Nanobody variants against ribosomal protein eL8

The target is large ribosomal subunit protein eL8 from Archaeoglobus fulgidus.

Target sequence: MYVRFEVPEDMQNEALSLLEKVRESGKVKKGTNETTKAVERGLAKLVYIAEDVDPPEIVAHLPLLCEEKNVPYIYVKSKNDLGRAVGIEVPCASAAIINEGELRKELGSLVEKIKGLQK

Starting nanobody, numbered sequentially along the chain: QVQLVESGGGLVQAGGSLRLSCAASGSISNILFMGWYRQAPGKQRELVAAITSNGIYVYGDFVKGRFTISRGNAKNTVYLQMNSLSVEDTAVYYCAALQFIGIAKASLYWGQGTQVTVSS

Computed backbone of the complex, before any changes:
């Protein structure tokens, strides 16, 4: 329903690893409410959306909102994995990098790879 | 609790227009997103249009500029103006509101649905 392109598993793992590292030196928003507000406000640099959200309507707006705001976004298979990556005790349906901290090069590289999936 | 009441559906000929409305009541603070989904027979429910709490509009790809979502003066009512309707737009249209309490708790509310039937 809301998954608009396929993401290779190795790229999903790269993205999750980056998110963990950014949490240490930068800023991350966790959960769909905060992620949506960050995209609306032009603060989000990369959005993560889990593929297993139920009901899917919780995140169905995010791909469309990200495209409207020209924000890159990526899918990961599991909301459990995303929750672990952002350091919360519950599954996380979506998250956003707000400030990449020390990881600007890594974020830029990943965003370019994501653009390749959508072409 | 949020209650959503829809109106405005009906039968219309292809090329015609309809205007749907949805009024929200109850505990309506912290609504992140209000809008419209539709479900045709044998299909999954799909997002038609929505407006965020900060006034950003989103539309499903199939809308192609034919539908316009707007918010009423009281901000607890949303409208869907549907123009250039075709038979593929025949579906039940549901108002939906997504409300968050804290970081992890989401409540998704639905209206009763209003039938839109487009005849050729």
């Amino acid at each position: 329903m809301y998954v608009r392109f396929e993401v290779p598993e190795d790229m999903q793992n790269e993205a999750l690893s980056l998110l963990e590292k950014v949490r240490e030196s930068g800023k991350v928003k966790k959960g769909t409410n905060e992620t949506t507000k960050a995209v609306e406000r032009g603060l989000a640099k990369l959005v993560y959306i889990a593929e297993d959200v139920d009901p899917p309507e919780i995140v169905a707006h995010l791909p469309l909102l990200c495209e409207e705001k020209n924000v890159p976004y990526i899918y990961v298979k599991s909301k459990n994995d995303l929750g672990r990556a952002v350091g919360i005790e519950v599954p996380c349906a979506s998250a956003a990098i707000i400030n990449e901290g020390e990881l600007r090069k890594e974020l830029g590289s990943l965003v370019e790879k994501i653009k390749g999936l959508q072409k | 609790q949020v209650q959503l009441v829809e109106s405005g559906g009906g039968l219309v000929q292809a090329g015609g227009s309809l205007r749907l409305s949805c009024a929200a009541s109850g505990s309506i603070s912290n609504i992140l997103f209000m809008g419209w989904y539709r479900q045709a027979p044998g299909k999954q429910r799909e997002l038609v249009a929505a407006i965020t709490s900060n006034g950003i509009y989103v539309y499903g790809d199939f809308v192609k500029g034919r539908f316009t979502i707007s918010r009423g003066n009281a901000k607890n009512t949303v409208y869907l103006q549907m123009n250039s309707l075709s038979v593929e737009d025949t579906a039940v249209y549901y108002c939906a509101a997504l409300q968050f309490i804290g970081i992890a708790k989401a409540s998704l509310y639905w209206g009763q649905g209003t039938q839109v039937t487009v005849s050729s």

All structures and outcomes here are computed, not measured, and real binding may differ.

The first trial makes L32→Y in the binder's CDR1, and predicted binding is essentially unchanged. Leucine lies against target T36 and K37, whereas tyrosine keeps T36 and hydrogen-bonds to target E40. The new bond may simply offset the lost packing. The starting design remains the parent, the best design so far.

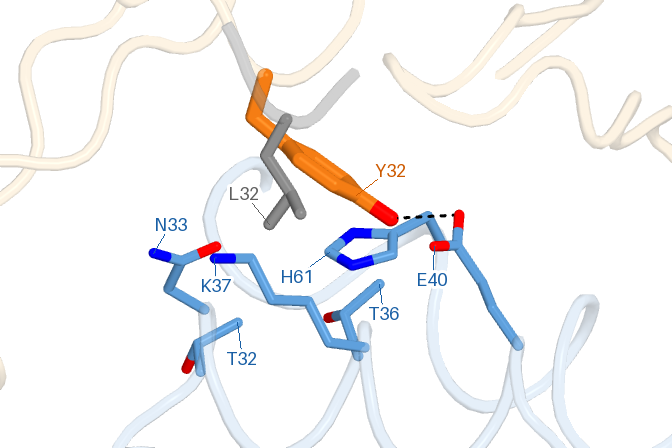
L32→Y near target T36, K37 and E40, with the old side chain gray, the new one orange and target residues blue. These views use one predicted model apiece and draw its polar contacts as dashes; the text goes by what most predictions agree on, which may be fewer bonds.

V58→I + I103→V, in CDR2 and CDR3, comes out ahead in the prediction and becomes the parent. The larger side chain at binder position 58 retains target L64 and L65 and also reaches H61, while position 103 loses its faint contact with target K30 and G31. Fuller coverage of a largely nonpolar helical patch is a plausible cause, although the two mutations are not separated.

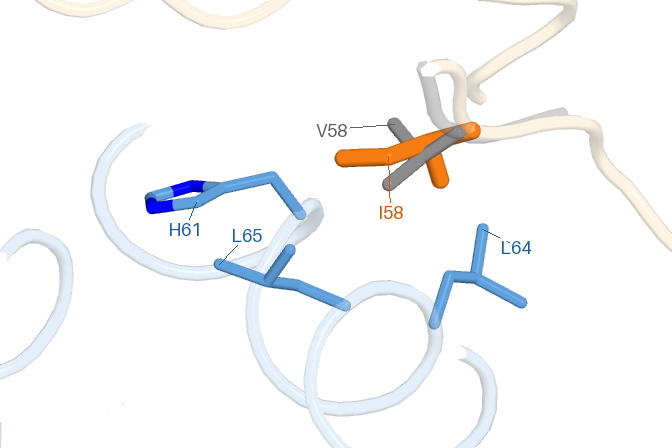
V58→I beside target H61, L64 and L65.

L32→D + F100→L is favored by the calculation, and both mutations are carried forward. Aspartate gives up packing against target T36 and only grazes N33 and K37. In CDR3, leucine meets target T32 and N33 as phenylalanine does. Elsewhere, binder N54 gains a hydrogen bond to target E40, and binder A106 reaches target I58. Less hydrophobic bulk may let the loops settle better against this polar helix.

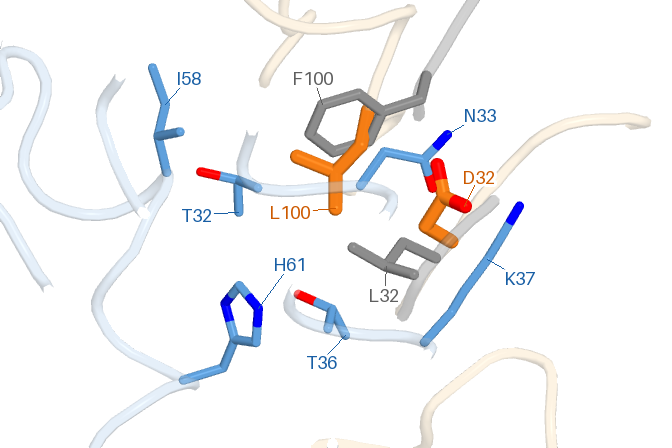
L32→D + F100→L with target T32, N33, T36 and K37.

With D32→Q + V103→K, predicted binding is greatly reduced. The binder cannot be placed reliably, so there are no new contacts to interpret. Added positive charge near target K30 and K37 could be unfavorable, but this is conjecture.

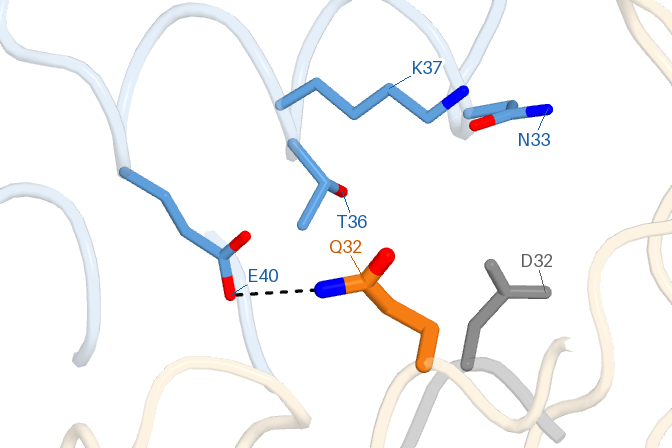
D32→Q near target N33, T36, K37 and E40.

I58→L + V103→S is inferior by the score. Leucine covers target H61, L64 and L65, and serine hydrogen-bonds to the backbone of target P91 and A93. However, binder L47 loses target L64, and binder T52 no longer packs against E40. The gains at the target loop may come at the expense of the helices.

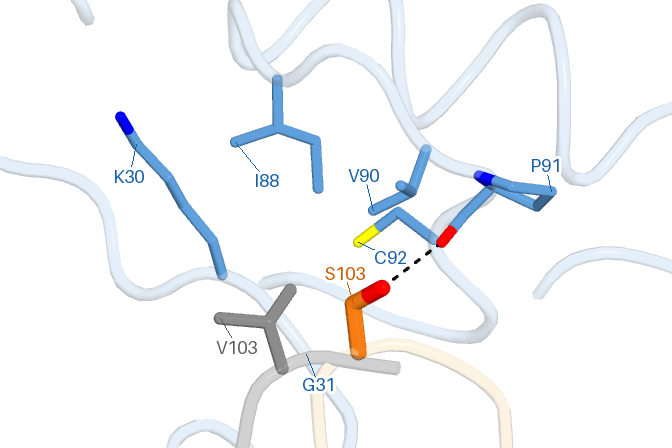
V103→S beside target V90, P91 and C92.

A106→I, in CDR3, comes out about level, so the parent stays. The side chain trades target I58 for T32 and N33. New contacts appear elsewhere, including binder F33 with target T36, but binder T52 and N54 lose their hydrogen bonds to E40, suggesting a rearrangement with no net benefit.

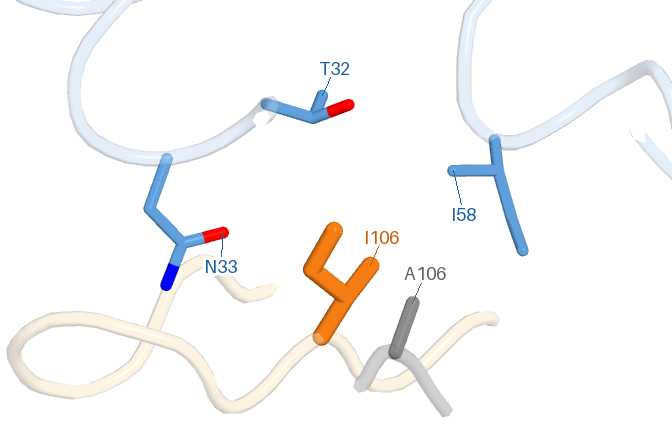
A106→I with target T32, N33 and I58.

L100→N + G102→L falls far behind in the prediction. In the parent, L100 rests on target T32 and N33, and G102 brushes N33; the variant has no dependable modelled arrangement. Lost nonpolar packing or the replacement of a flexible glycine could each disturb CDR3.

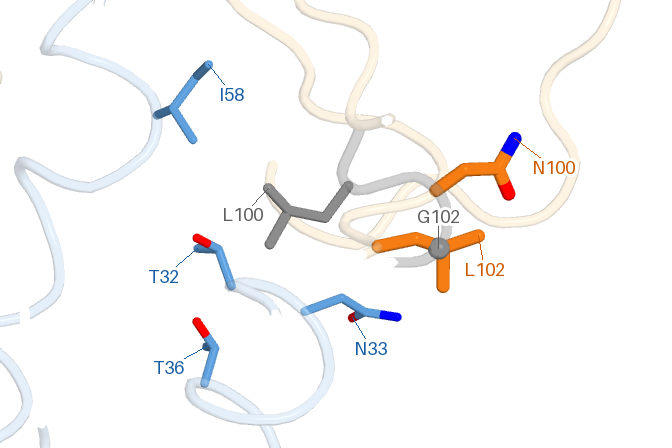
L100→N + G102→L near target T32, N33, T36 and I58.

N30→S + V103→P leaves predicted binding about the same and is not kept. Neither side chain at CDR1 position 30 holds a steady target contact. Proline nestles against target I88, V90 and C92 and forms a backbone hydrogen bond with A93. These gains may be cancelled by losses at target E40 and L64.

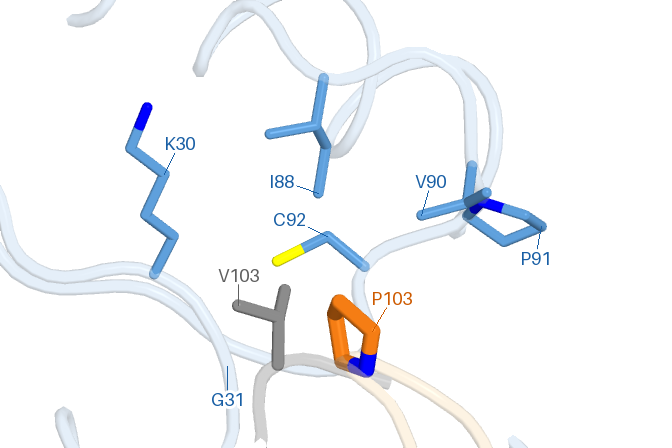
V103→P beside target I88, V90, P91 and C92.

F33→L + N54→A, in CDR1 and CDR2, is strongly favored by the calculation and becomes the parent. Leucine preserves the contact with target H61, and alanine still touches target E40 but lacks asparagine's hydrogen bond. The contacts do not explain so large a gain, though they show that this bond is dispensable here.

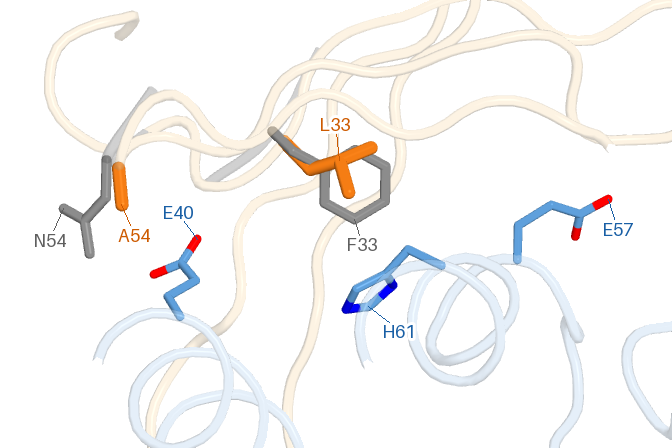
F33→L + N54→A with target E40, E57 and H61.

V103→S, now alone, comes out slightly behind. Serine skims target K30, G31 and T32 as valine does, but loses the light touch on I88, and binder L108 parts from target P55. Its earlier backbone bonds do not recur, so they seem to depend on the surrounding sequence.

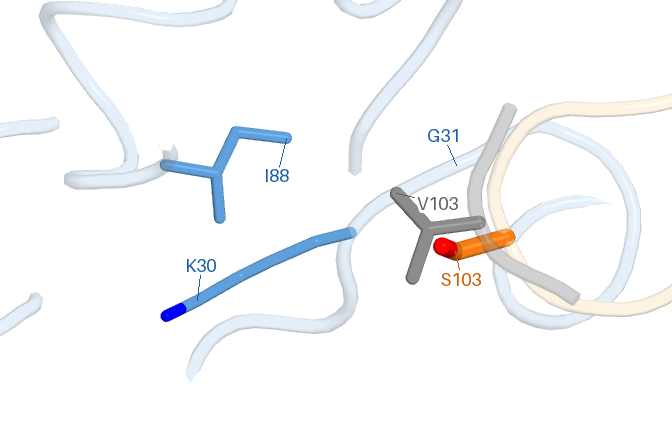
V103→S near target K30, G31 and I88.

The calculation disfavors I58→S + L108→R. Arginine in CDR3 keeps target P55 and E57 and adds a salt bridge to E57. Serine, however, scarcely reaches target H61, L64 and L65, and binder T52 loses its hold on E40. The salt bridge probably cannot make up for leaving the nonpolar patch poorly covered, although neither mutation is tested alone.

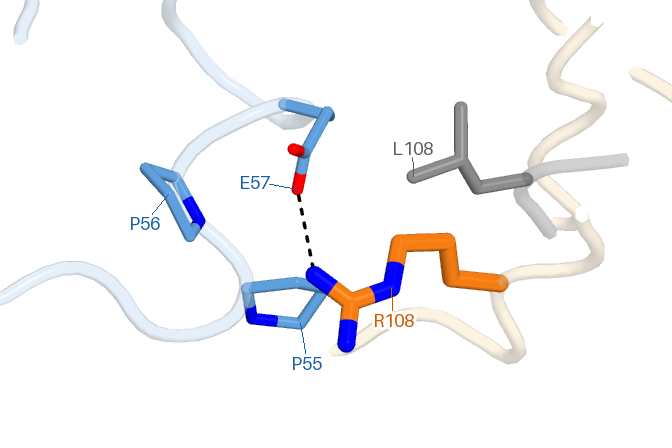
L108→R beside target P55, P56 and E57.

I58→Y + L98→V is far inferior by the score. Tyrosine contacts target H61 and L64 but misses L65, and the shorter valine in CDR3 loses target I58. Binder V103 draws closer to the target, but apparently too little to offset the loss of hydrophobic contact at both sites.

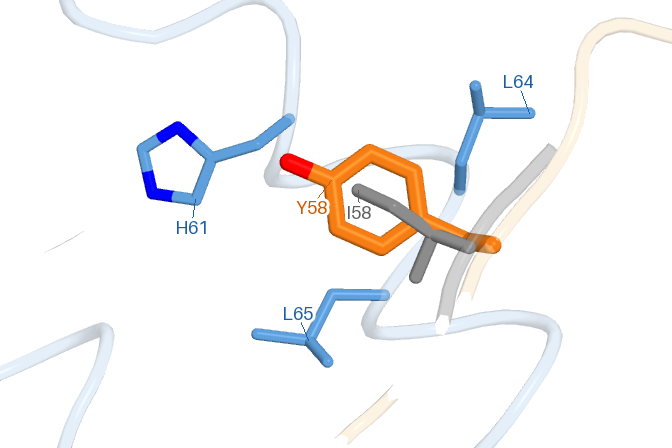
I58→Y with target H61, L64 and L65.

V103→P on its own reduces predicted binding. Proline again engages target I88, V90, C92 and the A93 backbone, while binder L98 loses target I58. A more rigid CDR3 may gain one contact by sacrificing another. The earlier neutral result involves both N30→S and a different parent, so the difference cannot be assigned to either.

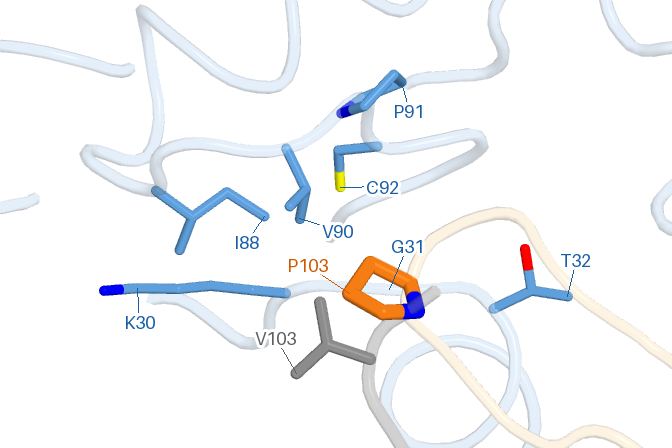
V103→P near target G31, I88, V90 and C92.

T52→H, in CDR2, slightly improves predicted binding and is kept. Threonine hydrogen-bonds to target E40, whereas histidine bonds to N33 and lies against T36. Binder D32 also gains a hydrogen bond to N33, and binder A54 shifts from target E40 to K37. The longer polar side chain appears to move the hydrogen bonding along the helix at a small net gain.

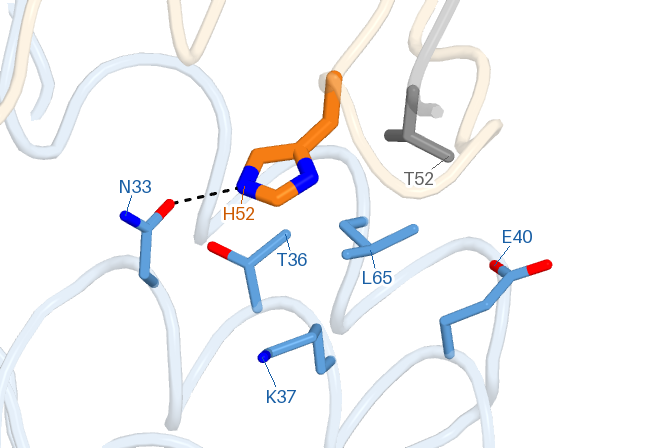
T52→H with target N33, T36, K37 and E40.

The best design overall carries L32→D + F33→L + T52→H + N54→A + V58→I + F100→L + I103→V. It comes out far ahead of the start, with a confidently predicted interface.

Final sequence: QVQLVESGGGLVQAGGSLRLSCAASGSISNIDLMGWYRQAPGKQRELVAAIHSAGIYIYGDFVKGRFTISRGNAKNTVYLQMNSLSVEDTAVYYCAALQLIGVAKASLYWGQGTQVTVSS

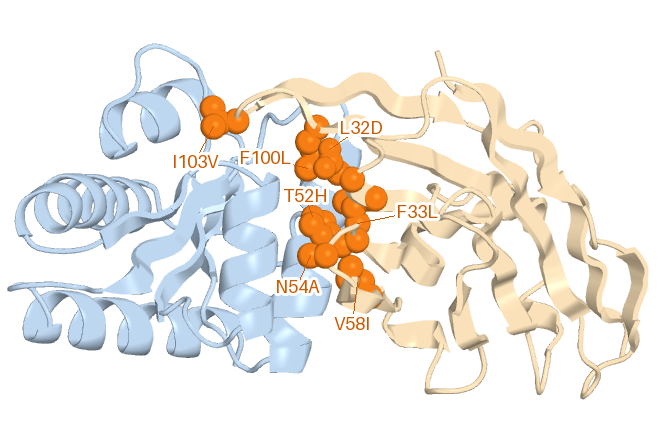
The final complex, with the target pale blue, the binder pale orange and side chains that differ from the start as orange spheres.

Against this target, the predictions favor medium-sized aliphatic side chains over the helix that runs through target E57, I58, H61, L64 and L65. Binder L33, L47 and I58 together cover H61, L64 and L65, while binder L98, L100 and A106 meet target I58. Binder Y37, L108 and W110 surround E57. Every variant that replaces binder I58, L98 or L100 falls behind, though always alongside a second mutation.

On the polar helix bearing target N33, T36 and K37, the favored combination is D32 and H52 as hydrogen-bond partners for N33, with a small A54 and a nonpolar I56 packing alongside. At binder position 103, valine is preferred to serine or proline, and in the final design it reaches the target loop around I88 and C92. The predictions argue against lysine at 103 combined with loss of D32, against a polar residue at 100 combined with bulk at 102, and against adding a salt bridge or loop contact at the cost of hydrophobic packing.